# Substitutions in a nanobody against a YgjP-like protein

The target is the YgjP-like metallopeptidase domain-containing protein from Dethiobacter alkaliphilus.

Target sequence: MSFEVIRTKRKTVALIINSEGELIVRAPLQTPNSYIEDLVIKKADWIRQTQERIRERNLLYPPLLCREGEWFPYLGQDYQLEFNDYTGQIRLNDDRLLVPHGIDDVKATMILWYKSKAKEVIVKRLDLYSKRLGLEYKAMRITNASRRWGSCSTKGTVNFSWRLVMCPLQVIDYVVIHELCHLKHHNHSQEFWQTVGEYMPDYQIHRKWLADNQRIMDILQ

Starting nanobody, numbered sequentially along the chain: EVQLVESGGGLVQPGGSLRLSCAASGFTMSLYSMSWVRQAPGKGLEWVSYINYDGSRINYADSVKGRFTISRDNSKNTLYLQMNSLRAEDTASYYCARSGLNRNYLAVWGQGTLVTVSS

Here is the predicted structure of the unmutated complex.
């Protein structure tokens, strides 16, 4: 654990974690180094917890501004935005997301690209699990939802946020299975979760992943 | 409770080697990309290395390329950094970090382990 010591005319030692998450110790001029080191050790848990809180706040989702070099998620991988003159459309190549120069509204175009990919990927997964599980849905829609990954209507329409395509394929599969299970159980009863568990025994891991990454709903608005 | 605990730091002579470990608990590491980040005394944070969830993508900062090797053992929920040919400039606290959906979002960090390279 690294920290800066600033010695000034003061009466007490203060442990300060600044807006960048850096530990700064403000101490009286004659404070022994050993006293400061012991205090930092004694407060190590508080320091770590406070730094994590500040890191989360500061890393709380700078929105993607669609600038050169930004990293965009797709199927659980990130791709670095690169503007170029040799493609006519947005495409993936290695770890790059290639975007043609000259687009008036890059963000809107990126969202349309994500929607197209979401339809392509999620329809395939939905049809696979619909057949495997014997659960027939009436219609499928890709939505702009920013508060839910998916939903299932009482009429059998399954809906998925385009943002879901940013997630790893296994997590997409969990959401697909979850919404298909609503064709049998219209609430989140014990029977519903038992059914999900029969189809995907490790579903809790993916459910946790979504909880940990719920904030991706806000990275491209 | 999600935790990352680094170990393996210490004092080493220039040209020496160390292997850092990062034990992850409270989550399944195989769903997450991971990074090593370091902070030299009095300096800002410097990204060191990145590895994606299955190890198929690995990147290094230019300052460590060819000398450091990142790896992961998902069955043990553990991340590693093998550091060879250490230099005085490598002296820093080294942090294991879990990436969100992009590598610039490092929401979960370990406490760090100190590496001192000194003759």
């Amino acid at each position: 654990m690294s920290f800066e010591v600033i010695r000034t005319k003061r009466k007490t030692v203060a442990l300060i974690i600044n807006s960048e998450g850096e530990l700064i110790v403000r101490a009286p001029l004659q404070t022994p180094n050993s006293y400061i080191e012991d205090l930092v050790i004694k407060k190590a848990d508080w320091i770590r917890q406070t730094q994590e809180r500040i890191r989360e706040r500061n890393l709380l989702y700078p929105p993607l501004l669609c600038r050169e070099g930004e990293w965009f998620p797709y199927l659980g991988q990130d791709y670095q935005l690169e503007f170029n003159d040799y493609t006519g459309q947005i495409r993936l190549n290695d770890d790059r997301l290639l975007v043609p120069h000259g687009i008036d509204d890059v963000k809107a175009t990126m969202i349309l690209w994500y929607k197209s990919k979401a339809k392509e990927v999620i329809v395939k997964r939905l049809d696979l699990y619909s057949k495997r599980l014997g659960l027939e849905y009436k219609a499928m829609r890709i939505t702009n939802a920013s508060r839910r990954w998916g939903s299932c209507s009482t009429k059998g329409t399954v809906n998925f946020s385009w943002r879901l395509v940013m997630c790893p394929l296994q997590v997409i599969d969990y959401v697909v299975i979850h919404e298909l299970c609503h064709l049998k159980h219209h609430n989140h009863s014990q029977e519903f979760w038992q059914t999900v568990g029969e189809y995907m025994p490790d579903y809790q891991i993916h459910r946790k992943w979504l909880a940990d990454n719920q904030r991706i709903m806000d990275i491209l608005q | 409770e999600v935790q990352l605990v680094e170990s393996g730091g210490g004092l080493v002579q220039p040209g020496g080697s160390l292997r850092l470990s990062c034990a992850a608990s409270g989550f399944t590491m195989s769903l997450y990309s991971m990074s090593w980040v370091r902070q030299a005394p009095g300096k800002g944070l410097e990204w060191v290395s990145y590895i994606n969830y299955d190890g198929s993508r690995i990147n290094y900062a230019d300052s460590v390329k060819g000398r450091f090797t990142i790896s992961r053992d998902n069955s043990k929920n553990t991340l590693y950094l093998q550091m060879n040919s250490l230099r005085a400039e490598d002296t820093a606290s080294y942090y294991c970090a879990r990436s969100g959906l992009n590598r610039n979002y490092l929401a979960v960090w370990g406490q760090g382990t100190l590496v001192t390279v000194s003759s």

Every structure and effect described here comes from computational prediction, not from measurement.

## Arg103 to Ile

What happens when the binder's Arg103, in CDR3, becomes isoleucine?

Binding is predicted to be severely impaired. Arg103 lies against the target's Trp71 and holds Asp78 through a salt bridge and a backbone hydrogen bond. Isoleucine cannot pair with that charge, and the mutant has no reliable pose. The starting design remains the running best.

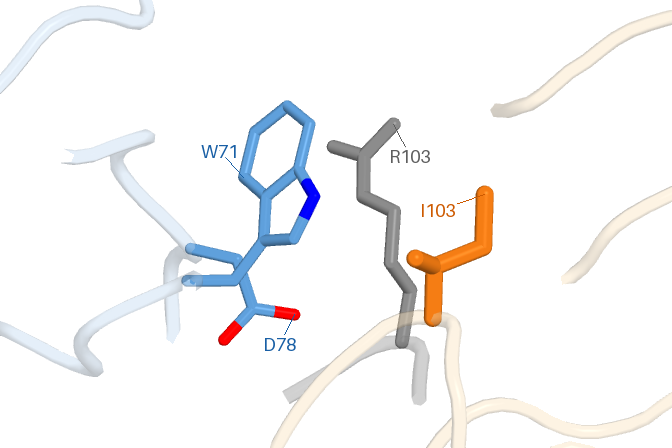
Arg103 (gray) to Ile (orange), with target residues Trp71 and Asp78 in blue. These views use one predicted model apiece and draw its polar contacts as dashes; the text follows the consensus of the predictions, so the two can differ.

## Tyr50 to Lys and Tyr105 to Leu

How does the binder fare with these two tyrosines, in CDR2 and CDR3, replaced?

The pair is predicted to destabilize the complex greatly and is dropped. Lys50 turns a marginal contact into a salt bridge with target Asp78, but Leu105 loses the packing against target Tyr61, and the pose shifts. Neither substitution can be blamed alone.

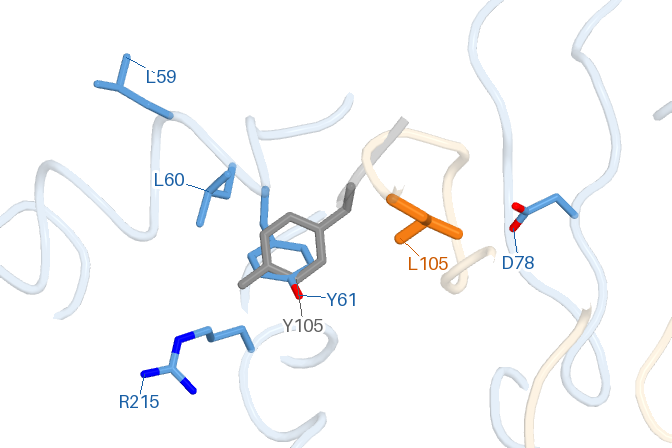
Tyr105 to Leu, with target Leu60, Tyr61 and Arg215.

## Leu31 to Thr

What does threonine do in place of the CDR1 leucine?

It is predicted to impair binding, so leucine stays. The backbone hydrogen bond to target Trp209 survives, but packing against Ile205, His206 and Trp209 disappears. Threonine is probably too short and polar to cover this helical patch.

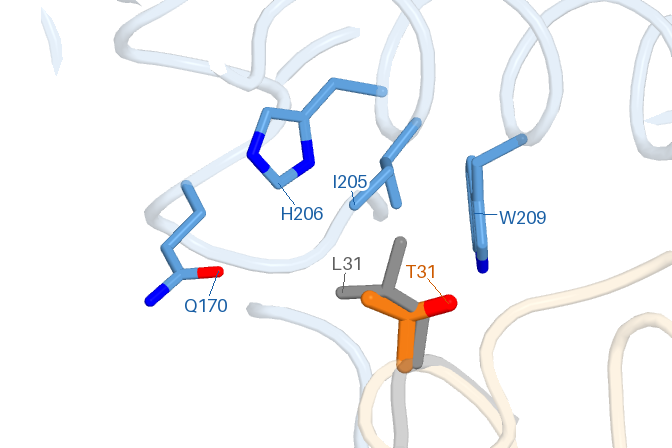
Leu31 to Thr, beside target Ile205, His206 and Trp209.

## Tyr32 to Lys

What follows when lysine replaces this CDR1 tyrosine?

A large destabilization is predicted, and the mutant is set aside. Tyr32 rests on target Trp209 and hydrogen-bonds to Asp212. Lysine could in principle pair with the aspartate, but no dependable pose emerges, suggesting that charge cannot replace the ring and its hydroxyl.

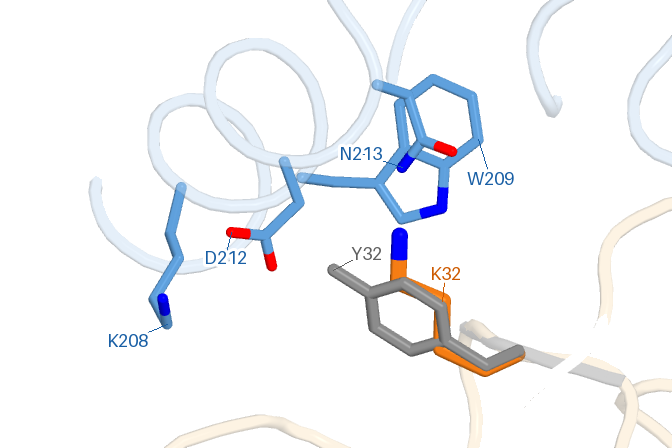
Tyr32 to Lys, overlaid on the earlier pose, with target Trp209 and Asp212.

## Arg103 to His

How does histidine compare with arginine at position 103?

It is predicted to impair binding sharply and is not kept. Histidine preserves the packing on target Trp71 and Asp78 and the backbone bond, but an ordinary hydrogen bond replaces the salt bridge. Being mostly neutral, it is probably a poorer partner for Asp78.

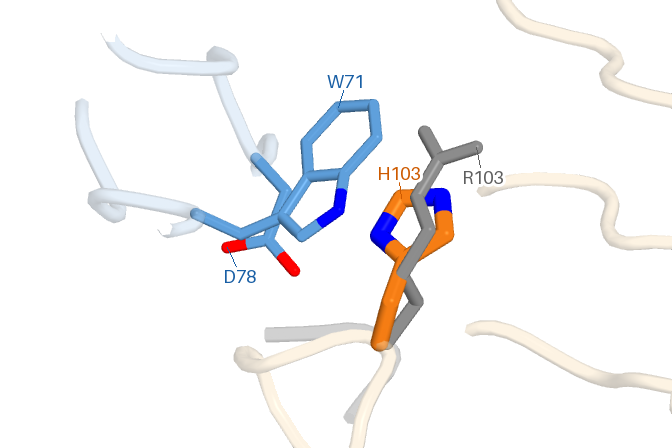
Arg103 to His, with target Trp71 and Asp78.

## Asn59 to Ser and Arg103 to Tyr

What comes of combining serine in CDR2 with tyrosine in CDR3?

The complex is predicted to be much less stable, and both are discarded. Asn59 only grazes target Asp95, and serine makes no lasting contact. In a shifted pose, Tyr103 keeps target Trp71 and the backbone bond to Asp78. The missing salt bridge is the likely cause, though this mutant does not isolate it.

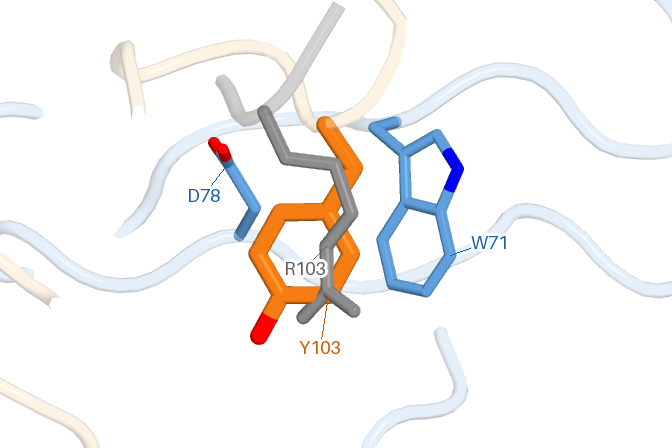
Arg103 to Tyr, near target Trp71 and Asp78.

## Tyr53 to Thr

What is the effect of a smaller side chain at this CDR2 position?

Predicted binding is about the same, and the running best stands. Tyrosine packs against target Gln77 and hydrogen-bonds to it, whereas threonine hardly reaches it. The tyrosine's contacts therefore seem to contribute little.

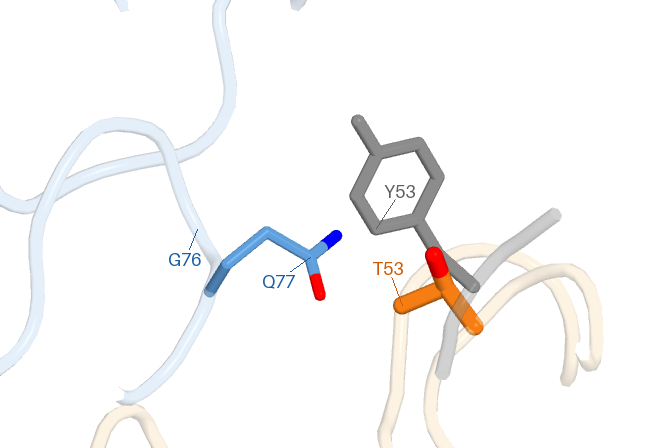
Tyr53 to Thr, with target Gly76 and Gln77.

## Arg103 to Asp

What if the charge at position 103 is reversed?

The substitution is predicted to destabilize the complex severely, so arginine stays. No trustworthy pose is found, but an acid in place of the salt-bridging arginine would plausibly repel target Asp78.

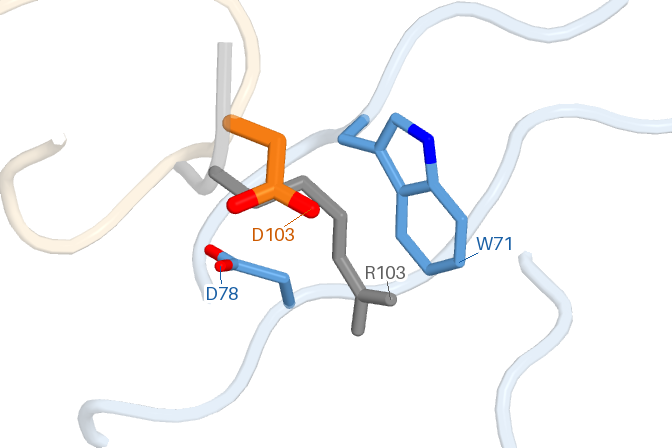
Arg103 to Asp, with target Trp71 and Asp78.

## Leu101 to Phe

How does an aromatic ring fare at this CDR3 position?

It is predicted to improve binding, and this mutant becomes the running best. Leucine touches target Pro73, Met166, Trp209 and Ile216. With phenylalanine the pose shifts, and the ring meets Tyr61, Arg215, Ile216 and Ile219, while binder Arg57 gains a hydrogen bond to target Gln77. The larger side chain may fill this mostly nonpolar surface better.

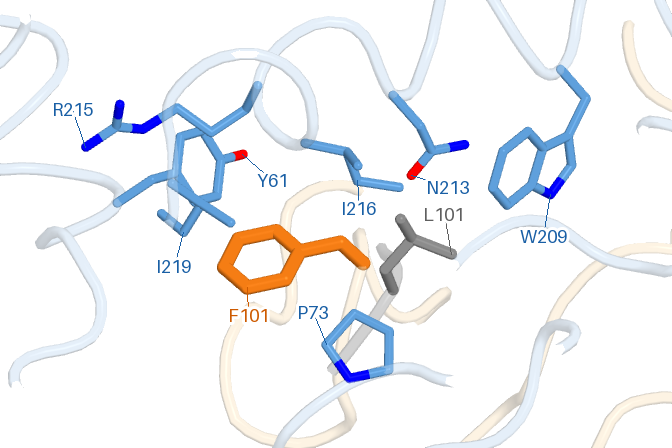
Leu101 to Phe, among target Tyr61, Pro73, Trp209, Arg215, Ile216 and Ile219.

## Tyr32 to Phe

What happens when the binder's Tyr32 becomes phenylalanine?

Binding is predicted to suffer greatly, and tyrosine is retained. Phenylalanine still offers a ring for target Trp209, yet the mutant cannot be placed with confidence. Only the hydroxyl differs, which points to its hydrogen bond with target Asp212 as important.

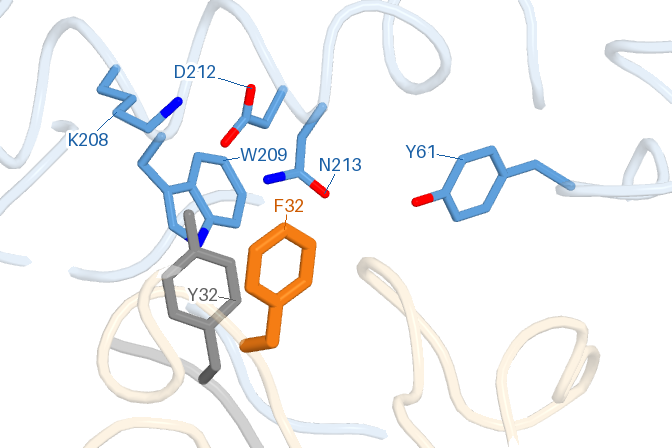
Tyr32 to Phe, with target Trp209 and Asp212.

## Tyr32 to Glu and Asn102 to Phe

What do an acid in CDR1 and a ring in CDR3 do together?

They are predicted to destabilize the complex heavily and are dropped. In the running best, Asn102 hydrogen-bonds to the backbone of target Trp71 and touches Asp78. The mutant gives no reliable pose to inspect. Glu32 may repel Tyr32's partner, target Asp212, but the two effects cannot be separated.

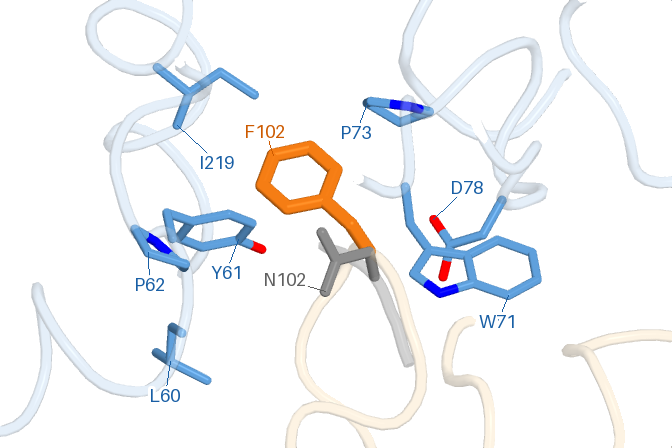
Asn102 to Phe, near target Trp71, Pro73 and Asp78.

## Arg103 to Val

How does the complex respond to valine at position 103?

Strong destabilization is predicted, leaving the running best unchanged. Valine keeps the packing on target Trp71 and Asp78 and the backbone bond, but not the salt bridge. The pose also moves, costing binder Tyr32 its bond to target Asp212. Packing seems unable to make up for the charge.

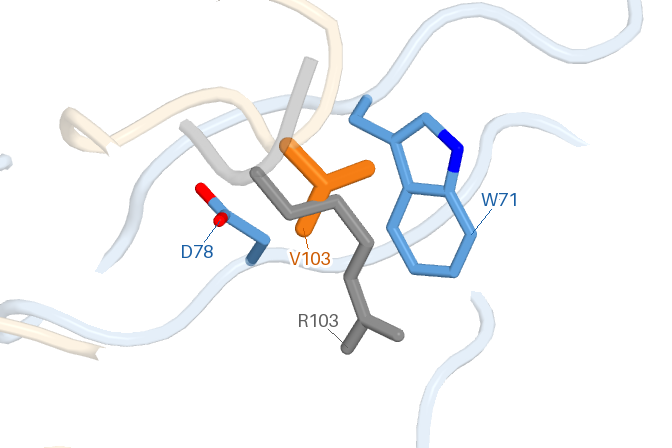
Arg103 to Val, beside target Trp71 and Asp78.

## Leu31 to Ile

What changes when Leu31 is exchanged for its isomer?

Predicted stability hardly moves, and leucine stays. Isoleucine loses target His206 but still covers Ile205 and Trp209 and keeps the backbone bond. Unlike threonine, it apparently supplies enough nonpolar surface.

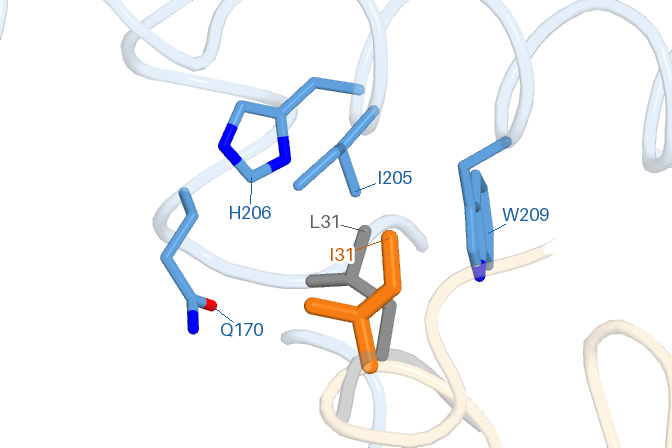
Leu31 to Ile, with target Ile205, His206 and Trp209.

## Tyr53 to Asn

What does an amide do at position 53 of CDR2?

It is predicted to stabilize the complex, so Asn53 joins Phe101 in the running best. In the current pose tyrosine only packs against target Gln77. Asparagine hydrogen-bonds to that residue, while binder Arg57 gives up its own bond to it. The amide may offer a polar fit that the shorter threonine misses.

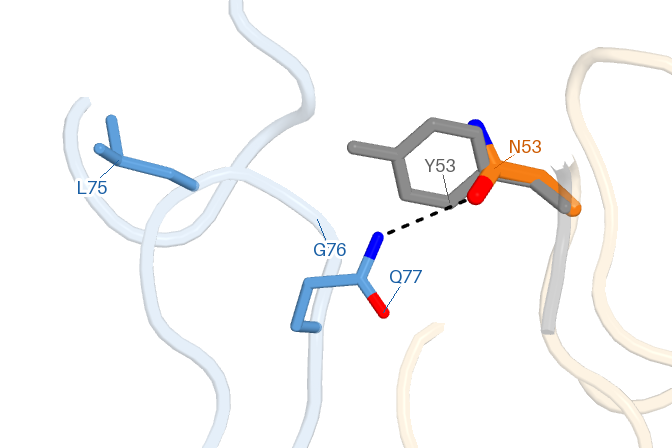
Tyr53 to Asn, near target Leu75, Gly76 and Gln77.

## Asn102 to Trp

How does tryptophan fare at position 102 of CDR3?

It is predicted to impair binding greatly and is rejected. It keeps the hydrogen bond to the backbone of target Trp71 and adds packing on Leu64, Pro73 and Ile219. However, the pose shifts: binder Thr28 leaves target Ile205, and binder Phe101 loses target Asn213 and Arg215. Accommodating the bulk may cost more than the new contacts return.

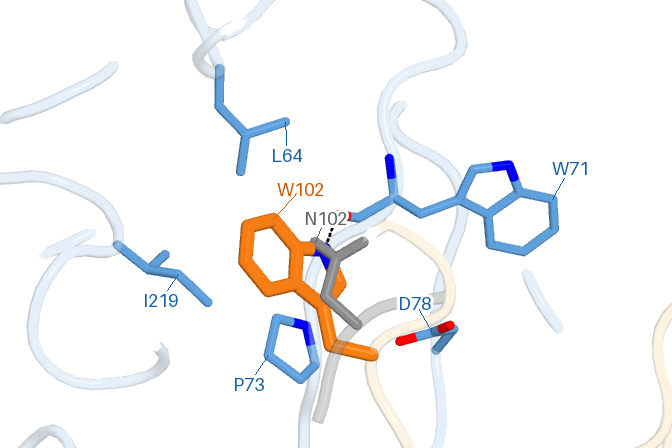
Asn102 to Trp, with the earlier binder overlaid on the new pose, near target Leu64, Trp71, Pro73 and Ile219.

## Leu31 to Met and Tyr105 to Phe

What results from methionine in CDR1 together with phenylalanine in CDR3?

Improved binding is predicted, and both enter the running best. Met31 keeps leucine's contacts with target Ile205, His206 and Trp209. Phe105 stays on target Tyr61 and trades a hydrogen bond to the Pro62 backbone for packing against Pro62 and Ile219. A closer nonpolar fit at either site could explain the gain.

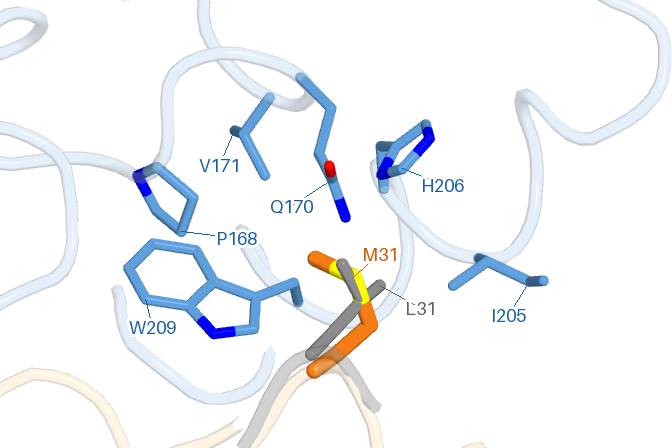
Leu31 to Met, with target Ile205, His206 and Trp209.

## Thr28 to Gly and Phe105 to Tyr

What if CDR1 takes a glycine while position 105 returns to tyrosine?

This is predicted to destabilize the complex, and neither is kept. Glycine loses threonine's contact with target Ile205. Tyr105 regains the bond to target Pro62 and touches Arg215, but no longer packs on Pro62 or Ile219. Either loss of packing may matter.

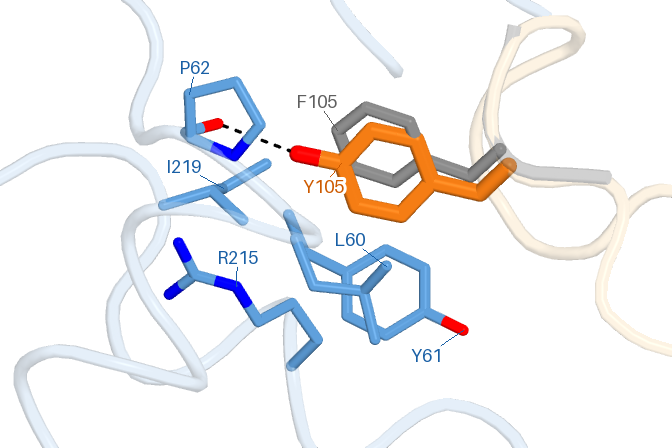
Phe105 to Tyr, among target Tyr61, Pro62, Arg215 and Ile219.

## Asn102 to Asp

How does aspartate compare with asparagine at position 102?

It is predicted to impair binding, so asparagine stays. Aspartate forms a salt bridge with target Arg215, but the bond to the Trp71 backbone goes, and binder Phe105 loses target Ile219. The new charge pair apparently does not repay those losses.

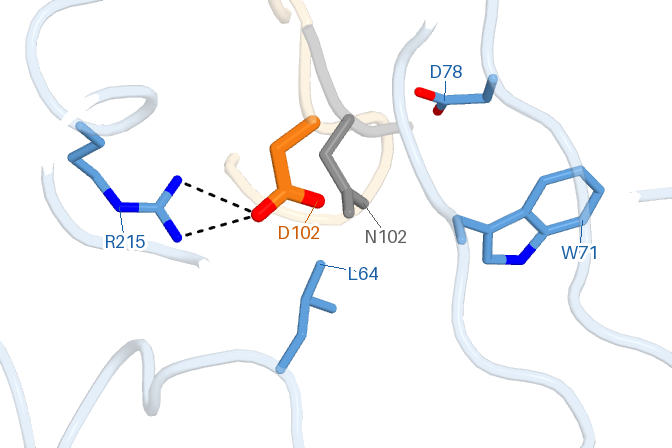
Asn102 to Asp, with target Trp71, Asp78 and Arg215.

## What this target wants from a binder

The best design overall carries Leu31 to Met, Tyr53 to Asn, Leu101 to Phe and Tyr105 to Phe. It is predicted to bind far better than the start, with a confidently modelled interface.

Its sequence: EVQLVESGGGLVQPGGSLRLSCAASGFTMSMYSMSWVRQAPGKGLEWVSYINNDGSRINYADSVKGRFTISRDNSKNTLYLQMNSLRAEDTASYYCARSGFNRNFLAVWGQGTLVTVSS

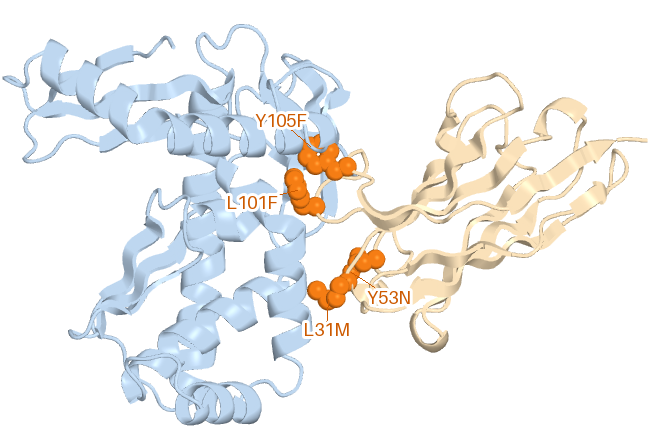
The final complex, with the target pale blue, the binder pale orange and the substituted side chains as orange spheres.

The predictions favor two polar anchors on the binder: Arg103, charge-paired with target Asp78, and Tyr32, with its ring on target Trp209 and its hydroxyl at Asp212. Binder Arg57 and Arg98 also make polar contacts, though neither is varied.

Around these, the predictions favor a sizeable nonpolar side chain at binder position 31, phenylalanine at 101, and asparagines at 53 and 102 for hydrogen bonds to target Gln77 and the Trp71 backbone. An aromatic ring at 105 appears to suit target Tyr61, although that evidence comes only from paired substitutions.

They argue against replacing either anchor, putting a small polar residue at 31, or adding bulk or negative charge at 102. A new contact is worth weighing against those it displaces elsewhere.